The target is a DUF6504 domain-containing protein from Arsenicicoccus.

Target sequence (residues written without a prefix): MRRCEDTIEVRYELRQEGRPVQFIWRGRLYDVRSVVDHWRERRPWWREVPDTRSITPADLEEEVWRVEAAPGRSGSLGVYDLAVRGSRWQLVRLSD

Starting antibody Fv (H: for heavy, L: for light, each numbered sequentially): VH: QVQLVESGGGLVKPGGSLRLSCAASGFTFSNTVMSWVRQAPGKGLEWVGRIKTKANGATTDYAAPVKGRFTFSRDDSKNTLYLQMSSLKTEDTALYYCTTLLFGESPAEGPGVYWGQGTLVTVSS VL: DIQMTQSPSSLSASVGDRVTITCRASQSIDSYLNWYQQKPGKAPKFLIYAADNLAGGVPSRFRGSGSGTDFTLTISSLQPEDFATYYCQQSKDDVYTFGQGTKVEIK

This is the structural model for those sequences.
């Protein structure tokens, strides 16, 4: 899978632990077709270091959803890793 | 009730400058990519460019005819998109729209692309 | 940049006709193609995204098809409100481009 660091807008379902159902990336709507995996990951701290704040373990961890998604019904199915920390979602890896 | 309102258009001489604004409401502006599209009188649609969210560095992509002369910026505290135009040419004469793509009201609905009413820029000697 | 060529540039049709508009890309854009409808004096209306998906609130008489370089918008039974100009737009690369437009007029 190739790397990405784009912040994205994600529609998710609160009742299902925040499971993503759609996202908008590069002006395109993607429908999540399935959740492949869901885990926690430690963020590389050197990319996110605040200049004046202490860092806690929660500051370094993010939740990752590996999903299969496509842009519309006929679009090619790709695999996307959607990371979330607080309310901010990022596309971190993809194979399309 | 998504609303986009463009302003700042007017008459300007070639070589002049003009700043357009797009006031946004009814959605979370700071989370959305914003675009400008223009339409010369009696002509087709022409994509001008886009600006990414501040979280993505507010980086921009411009169409070739405007690159180096137009600059997009955003002020998320005011929910406002800006287009700074310089070195204006007669071929920049157009109605300028701001636009964005948003989720539908439910996952079963398709997305919406929303437009303002446009602001007219006339570049004439 | 990816060039988008629409045909025809204009057509005349009657209410109830089947109308077909084509859009050709200068290189493959997979399915990253949108369609817009525009009436005089109005902002464009989003019709179709990702080649063949209807945007919200669009009547089912509109249908998109195609992938790669060749795309089609079909209106199965033209209604009075469908007389407008139609634009395709690619969203494959960082610089989007529109086709020149196809004007659908009353016969």
């Amino acid at each position: 899978m190739r790397r990405c660091e784009d912040t994205i807008e994600v529609r998710y379902e609160l009742r299902q632990e925040g499971r993503p159902v759609q996202f908008i990336w590069r002006g395109r709507l993607y429908d999540v077709r399935s959740v492949v995996d869901h885990w926690r990951e430690r963020r590389p701290w050197w990319r996110e270091v605040p200049d004046t704040r202490s860092i806690t373990p929660a500051d370094l961890e993010e939740e990752v959803w590996r999903v299969e998604a496509a842009p519309g019904r006929s679009g090619s199915l790709g695999v996307y890793d959607l990371a979330v920390r607080g309310s901010r979602w990022q596309l971190v890896r993809l194979s399309d | 009730q998504v609303q986009l309102v463009e302003s700042g258009g007017g008459l300007v001489k070639p070589g002049g400058s003009l700043r357009l604004s797009c006031a946004a409401s009814g959605f979370t502006f700071s989370n959305t990519v914003m675009s400008w599209v223009r339409q010369a009188p009696g002509k087709g649609l022409e994509w001008v460019g886009r600006i990414k969210t501040k979280a993505n560095g507010a980086t921009t992509d411009y169409a070739a005819p405007v690159k180096g002369r137009f600059t997009f910026s955003r002020d998320d505290s005011k929910n406002t998109l800006y287009l700074q135009m310089s070195s204006l040419k007669t071929e920049d004469t157009a109605l300028y729209y701001c636009t964005t793509l948003l989720f539908g009201e439910s996952p079963a609905e398709g997305p919406g692309v929303y437009w303002g009413q446009g602001t007219l820029v006339t570049v004439s000697s | 940049d990816i060039q988008m060529t629409q045909s025809p540039s204009s057509l005349s049709a009657s209410v109830g006709d089947r109308v077909t508009i084509t859009c050709r890309a200068s290189q493959s854009i997979d399915s990253y193609l949108n369609w817009y409808q525009q009436k005089p004096g109005k902002a464009p209306k989003f019709l179709i995204y990702a080649a063949d998906n209807l945007a919200g609130g669009v009547p089912s008489r509109f249908r998109g098809s195609g992938s790669g370089t060749d795309f089609t918008l079909t209106i199965s039974s033209l209604q009075p409100e469908d007389f407008a100009t139609y634009y395709c737009q690619q969203s494959k690369d960082d610089v989007y481009t529109f086709g020149q437009g196809t004007k659908v007029e009353i016969k």

All structures and changes in binding described here were predicted, not measured.

Trial 1 made H:Gly104→Ser and H:Pro107→Asp in the starting design, and predicted binding was much weaker. Both positions lie in CDR-H3, where the glycine's backbone had hydrogen-bonded to the target's Arg11, and the proline had rested against Arg11 with a backbone bond to Gln22. The variant could not be placed reliably. Glycine and proline have unusual backbone preferences, so replacing them may have reshaped the loop.

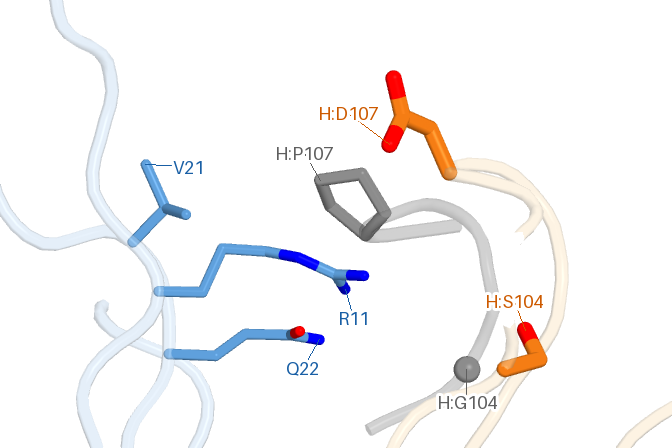
H:Gly104→Ser and H:Pro107→Asp overlaid on the earlier pose near Arg11 and Gln22, with old side chains gray, new ones orange and target residues blue. Here and below, any dashes link polar atoms that lie close in one sampled model; the text follows the consensus of the predictions, so the two can differ.

Trial 2 combined H:Phe103→Arg with H:Glu105→Thr and was far inferior by the score. The phenylalanine had lain across two target strands, touching Glu9, Val10, Arg11, Gln22, Phe23, Ile24 and Leu29, while the glutamate's backbone had bonded to Arg11. No dependable pose emerged. A flexible, charged chain was probably a poor substitute for a ring on that partly hydrophobic surface.

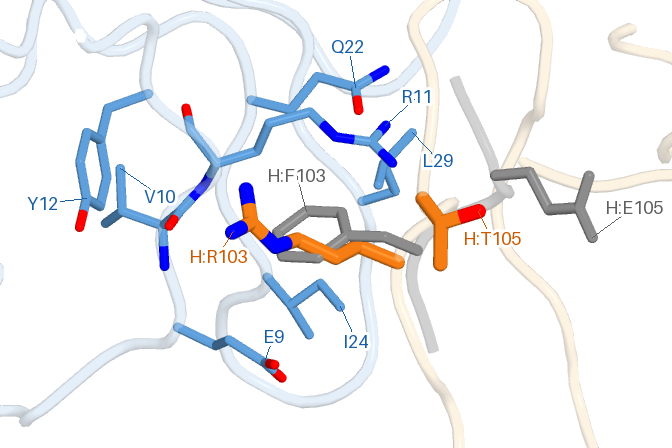
H:Phe103→Arg and H:Glu105→Thr overlaid on the earlier pose near Glu9, Arg11, Ile24 and Leu29.

Trial 3, L:Ser31→Gly with L:Tyr96→Phe, was disfavored by the calculation. The CDR-L1 serine had made no lasting contact, and the CDR-L3 tyrosine had hydrogen-bonded to the backbone of Arg26. Phenylalanine lacks the tyrosine's hydroxyl and glycine can loosen a loop, but with the pose uncertain, neither change could be blamed.

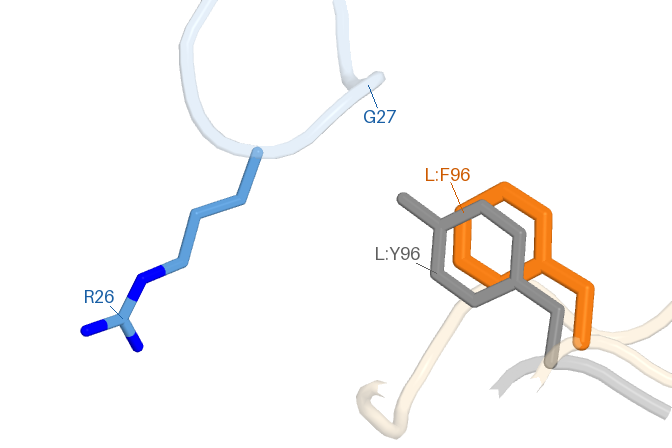
L:Tyr96→Phe beside Arg26 and Gly27.

In trial 4, H:Pro111→Gln and L:Tyr96→Thr gave much weaker predicted binding. The CDR-H3 proline had sat against Leu29, a nonpolar pairing that glutamine would be expected to suit less well. Threonine was probably too short to reach Arg26 as tyrosine had. The model found no trustworthy arrangement in which to check either idea.

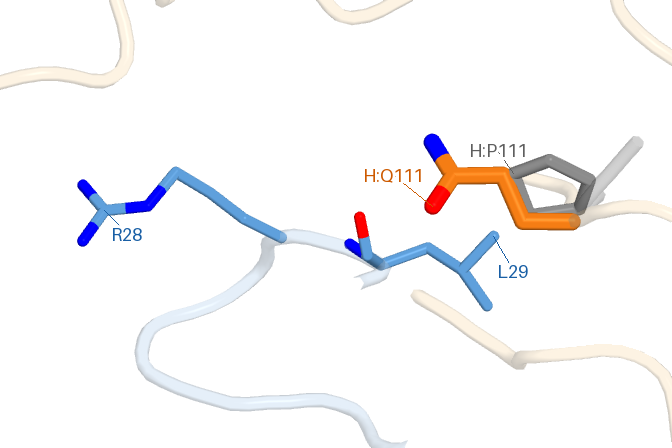
H:Pro111→Gln overlaid on the earlier pose near Arg28 and Leu29.

Trial 5 introduced H:Pro107→Lys and L:Tyr32→Glu, and was inferior by the score. The lysine lay against Val21 and Gln22 instead of Arg11. In CDR-L1, the glutamate traded the tyrosine's packing against Arg28 and Pro71 for a salt bridge to Arg28. H:Leu101 gained contact with Gly27 and Arg28, but backbone bonds from H:Ala55 to Arg88 and from H:Ser106 to Arg11 disappeared. The new charge pair apparently did not repay these losses.

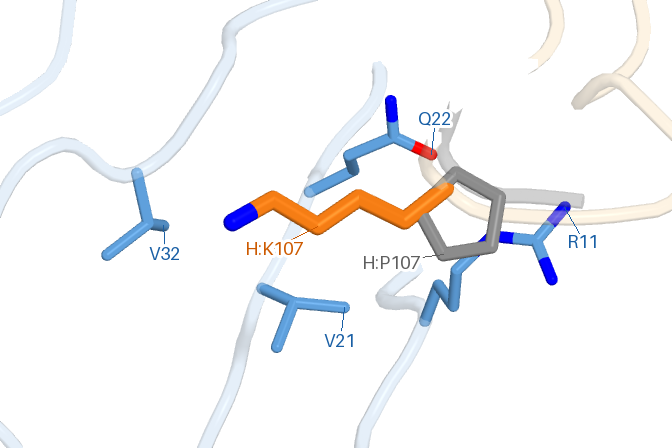
H:Pro107→Lys with Arg11, Val21 and Gln22.

The calculation strongly disfavored trial 6, H:Gly104→Arg with H:Ser106→Ala. Both original residues had held Arg11 through their backbones, and the variant had no well-defined pose. Backbone bonds can survive a new side chain, but only if the loop keeps its shape. Arginine may have crowded the loop or repelled Arg11.

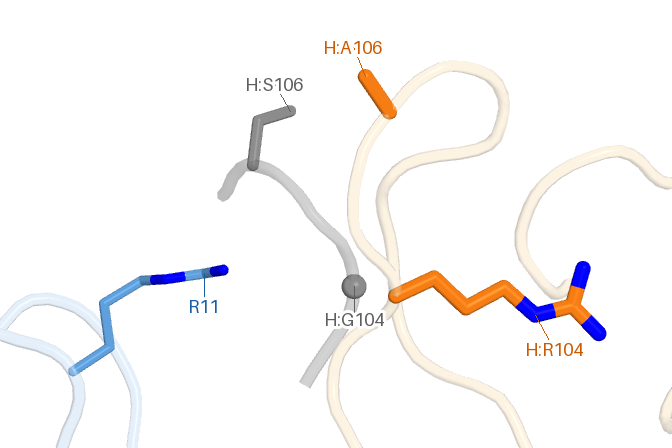
H:Gly104→Arg and H:Ser106→Ala overlaid on the earlier pose near Arg11.

Trial 7 paired H:Phe103→Tyr with L:Tyr96→Ser, and predicted binding was again far weaker. With no credible pose, the explanation was tentative. The added hydroxyl may not have fitted where phenylalanine met Phe23, Ile24 and Leu29, while serine removed a large ring and probably the bond to Arg26.

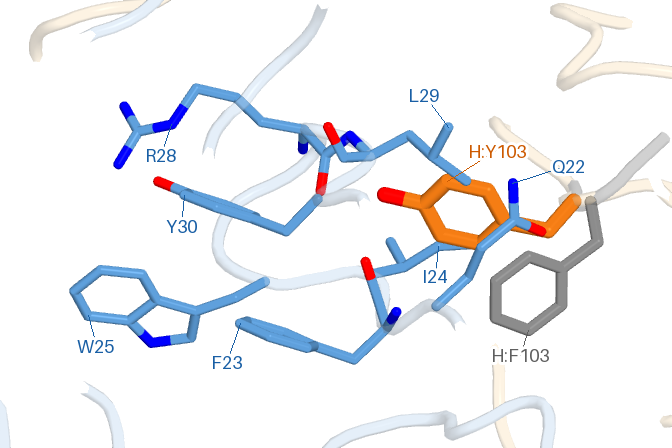
H:Phe103→Tyr overlaid on the earlier pose near Phe23, Ile24 and Leu29.

Trial 8 made H:Lys52→Glu and H:Pro107→Leu, and predicted binding was stronger. The CDR-H2 lysine had made no lasting contact and the glutamate only grazed Arg26, though the charge reversal may have suited this arginine-rich surface. Leucine kept the packing against Arg11, whose long aliphatic stem can accept a nonpolar partner, without the proline's bond to Gln22. H:Asn31 gained packing and a hydrogen bond with Glu9, while the bonds from H:Ala55 to Arg88 and L:Tyr96 to Arg26 were lost. Both changes were carried forward, making this the best design so far.

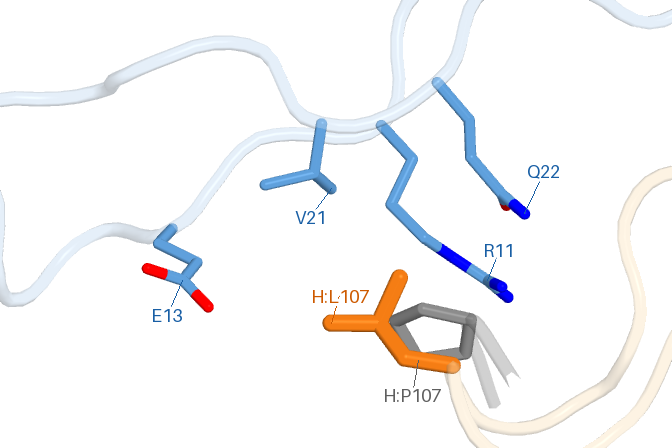
H:Pro107→Leu with Arg11, Glu13, Val21 and Gln22.

Trial 9 added H:Glu105→Ala and L:Ser31→Ala, and was superior by the score. By then the glutamate only brushed Arg11, so little was lost when alanine made no stable contact. L:Ala31 lightly touched Ser74 and Gly75, as serine had, and also Pro71. The clearer gain was next door, where L:Asp30 met Gly75 and hydrogen-bonded to both the backbone and side chain of Ser76. The changes may therefore have helped indirectly, by letting CDR-L1 settle against this target loop. Both were kept.

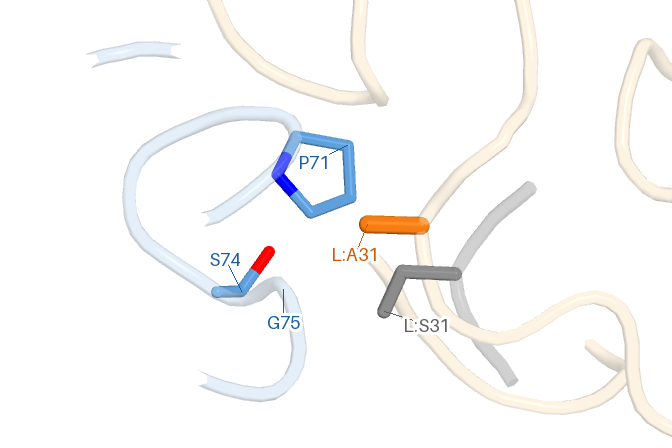
L:Ser31→Ala beside Pro71, Ser74 and Gly75.

Trial 10, H:Arg50→Ser with H:Leu107→Ile, was about level with the best design so far by the score. The CDR-H2 arginine had bonded to the backbone of Arg26 but sat near the positive charges of Arg26 and Arg28, and serine removed both bond and repulsion. Isoleucine only skimmed Arg11, where leucine had provided packing and a backbone bond. L:Tyr96 regained its bond to Arg26. Gains and losses may have canceled, and neither change was kept.

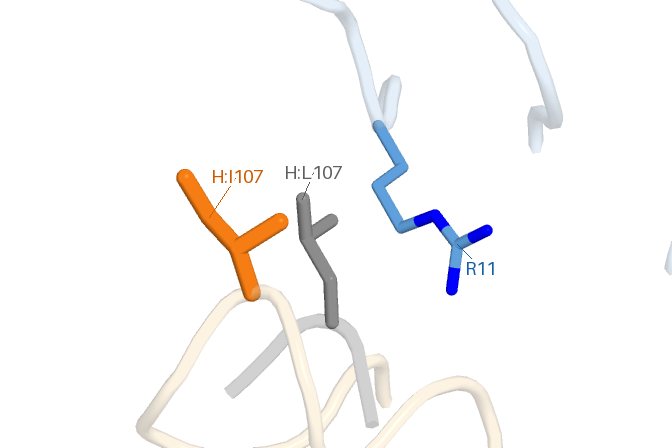
H:Leu107→Ile beside Arg11.

In trial 11, L:Tyr32→Leu and L:Tyr96→Glu left predicted binding essentially unchanged. Leucine preserved the packing against Arg28 and Pro71, though not the tyrosine's packing and hydrogen bond with Tyr30, suggesting that nonpolar bulk did much of the work there. L:Tyr96 had only grazed Arg26, Gly27 and Arg28, and glutamate found no lasting partner. Elsewhere, the backbone bond to Arg11 shifted from H:Leu107 to H:Gly104, and L:Asp30 lost part of its hold. The pair was not adopted.

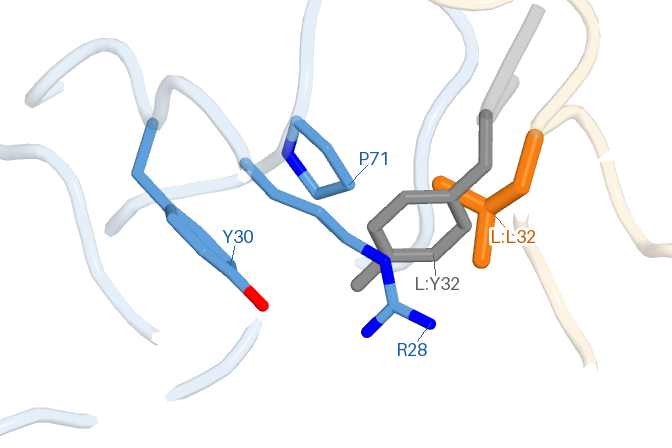
L:Tyr32→Leu with Arg28, Tyr30 and Pro71.

Trial 12 combined H:Val33→Leu with L:Tyr96→Phe and was favored by the calculation. In CDR-H1, valine had touched Arg26 and Gly27, whereas leucine leaned on Arg26 alone. Phenylalanine turned the tyrosine's glancing contacts into packing against Arg28, and L:Asn53 gained a hydrogen bond to Asp31. Unlike in trial 3, the tyrosine had no steady hydrogen bond to give up, which may explain the different outcome, although the accompanying change also differed. Both changes joined the best design so far.

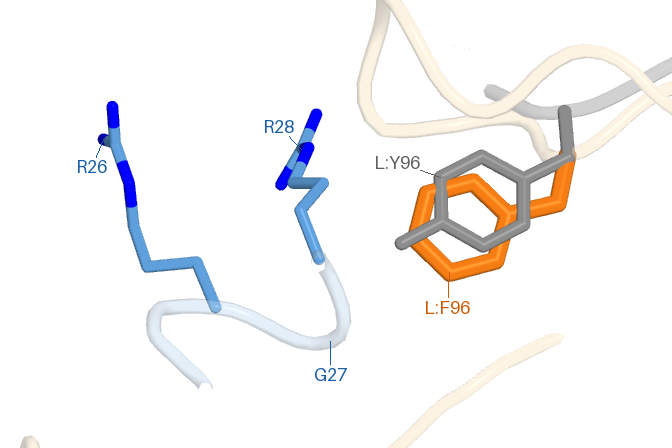
L:Tyr96→Phe with Arg26, Gly27 and Arg28.

Predicted binding was much weaker in trial 13, which made H:Phe103→Arg and H:Leu107→Lys. The arginine formed a salt bridge with Glu9, but of the ring's broad footprint it kept only Glu9 and Val10. The lysine left Arg11 for a salt bridge with Glu13, close to the like charge of Arg15. The bond from L:Asn53 to Asp31 also vanished. Charge pairs, which compete with water, seemed a poor exchange for close packing.

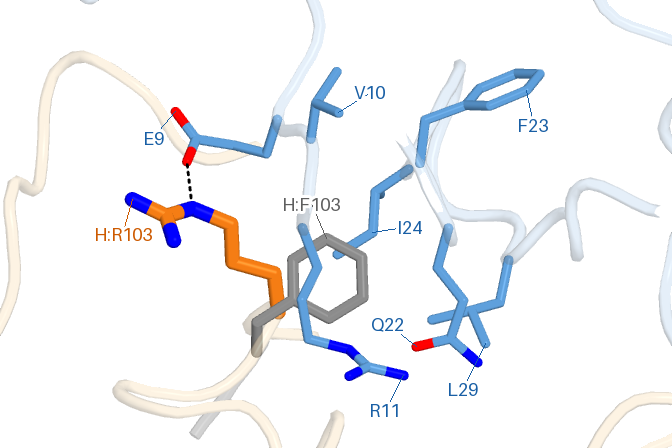
H:Phe103→Arg with Glu9, Val10, Phe23, Ile24 and Leu29.

Trial 14, L:Asp30→Glu with L:Lys92→Leu, was inferior by the score. Glutamate still bonded to the side chain of Ser76 but no longer to its backbone, perhaps because it was one carbon too long. In CDR-L3, leucine retained the lysine's backbone bond to Arg28, so its own contacts showed no cost. L:Asn53 again lost Asp31.

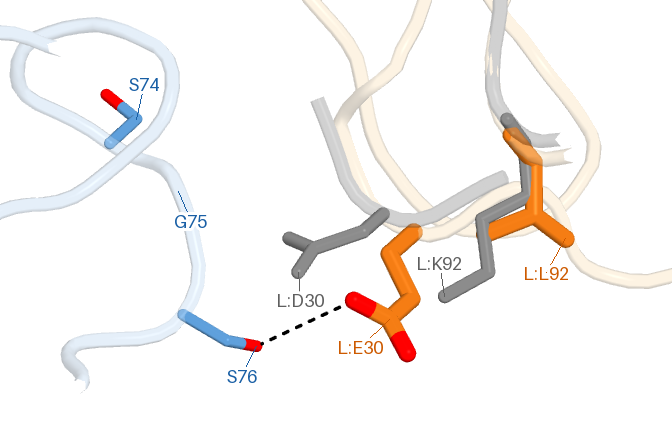
L:Asp30→Glu and L:Lys92→Leu, with Ser74, Gly75 and Ser76.

Trial 15 made H:Ser106→Gly and the reversion L:Phe96→Tyr, and the calculation disfavored it. Tyrosine recovered the bond to the backbone of Arg26 in place of packing against Arg28. The serine had only brushed Arg11, yet with glycine there, neighboring H:Leu107 lost both its packing and its backbone bond with Arg11, possibly because the loop became more flexible. The bond from L:Asn53 to Asp31 was absent too.

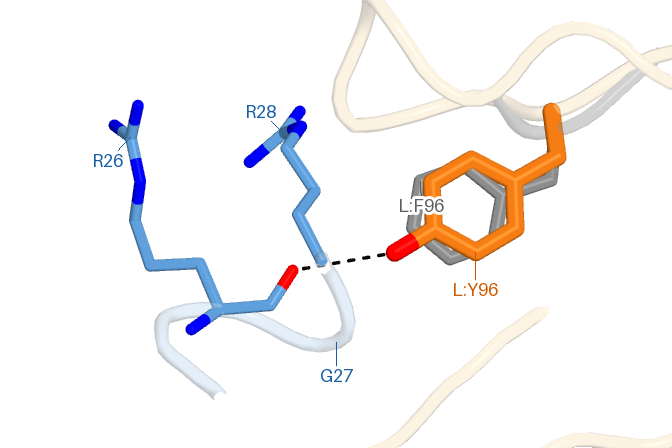
L:Phe96→Tyr with Arg26, Gly27 and Arg28.

With H:Leu107→Ala and L:Tyr32→Lys, trial 16 had weaker predicted binding. Alanine scarcely reached Arg11, giving up the leucine's packing and backbone bond. Lysine kept contact with Pro71 but lost Arg28 and Tyr30, plausibly because its positive charge was unwelcome beside the arginine. L:Asn53 no longer bonded to Asp31.

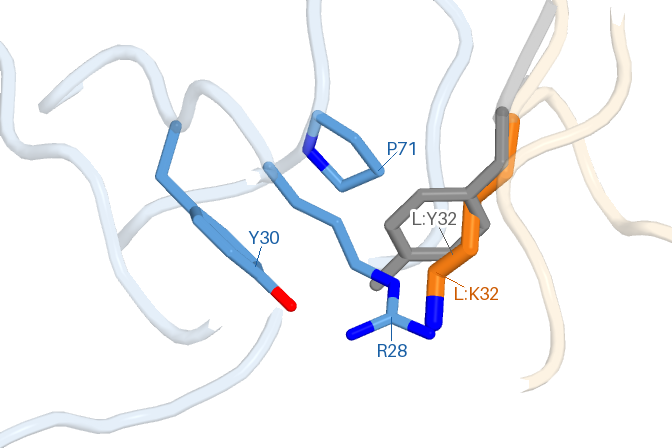
L:Tyr32→Lys with Arg28, Tyr30 and Pro71.

Trial 17 paired H:Phe103→Val with L:Asp93→Thr and was inferior by the score. Valine still touched Glu9, Arg11 and Ile24 but missed Val10, Gln22, Phe23 and Leu29, suggesting that this site needed size as well as hydrophobicity. Threonine kept the aspartate's backbone bond to Arg28. H:Pro111 gained contact with Gln22, while H:Asn31 lost its bond to Glu9, H:Leu107 its packing against Arg11, and L:Asp30 its bond to the backbone of Ser76.

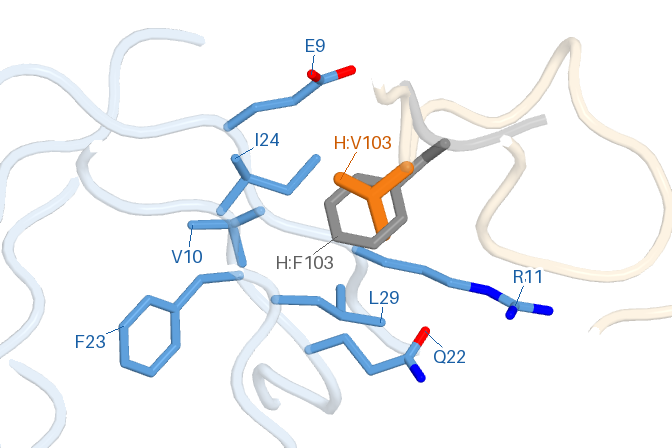
H:Phe103→Val with Glu9, Arg11, Phe23, Ile24 and Leu29.

The best design overall came from trial 12 and carried H:Val33→Leu, H:Lys52→Glu, H:Glu105→Ala, H:Pro107→Leu, L:Ser31→Ala and L:Tyr96→Phe. Its predicted binding was far stronger than that of the starting design, and its interface was modelled with confidence.

Final sequence: VH: QVQLVESGGGLVKPGGSLRLSCAASGFTFSNTLMSWVRQAPGKGLEWVGRIETKANGATTDYAAPVKGRFTFSRDDSKNTLYLQMSSLKTEDTALYYCTTLLFGASLAEGPGVYWGQGTLVTVSS VL: DIQMTQSPSSLSASVGDRVTITCRASQSIDAYLNWYQQKPGKAPKFLIYAADNLAGGVPSRFRGSGSGTDFTLTISSLQPEDFATYYCQQSKDDVFTFGQGTKVEIK

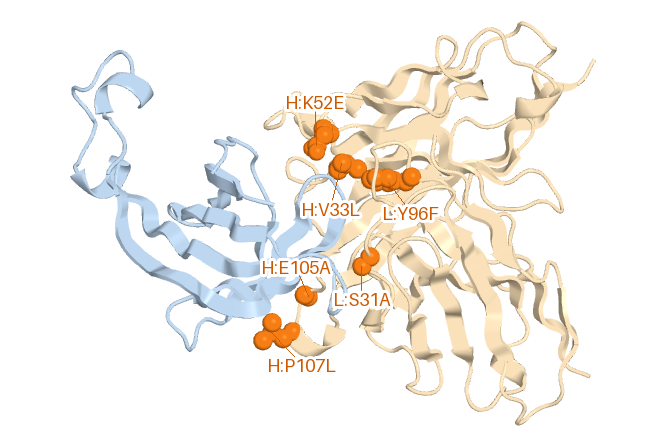
The whole final complex, with the target pale blue, the binder pale orange and the side chains that differ from the start as orange spheres.

Because the changes came in pairs, the preference at any one position remained an inference. On the target's strands, the predictions favored a large, nonpolar ring at H:103, spanning Glu9 to Arg11, Gln22 to Ile24, and Leu29. Every variant with arginine, tyrosine or valine there was disfavored. They also favored leucine at H:107 against Arg11, proline at H:111 against Leu29, and keeping H:Gly104 and H:Ser106, probably for the loop's shape.

Around Arg26 and Arg28, the predictions favored nonpolar packing from H:Leu33 and L:Phe96, along with tyrosine at L:32, where leucine was tolerated. L:Ser91, L:Lys92 and L:Asp93 held Arg28 through their backbones, and L:Asp94 added a salt bridge. On the loop from Pro71 to Ser76, short polar side chains fitted, with L:Asp30 bonding to Ser76 and L:Asp52 to Ser74.

The calculations argued against shrinking the side chains that packed at H:103 and H:107, and against putting charges at those positions or at L:32, even when a salt bridge formed. They favored designs that kept the nonpolar contacts and refined the positions around them.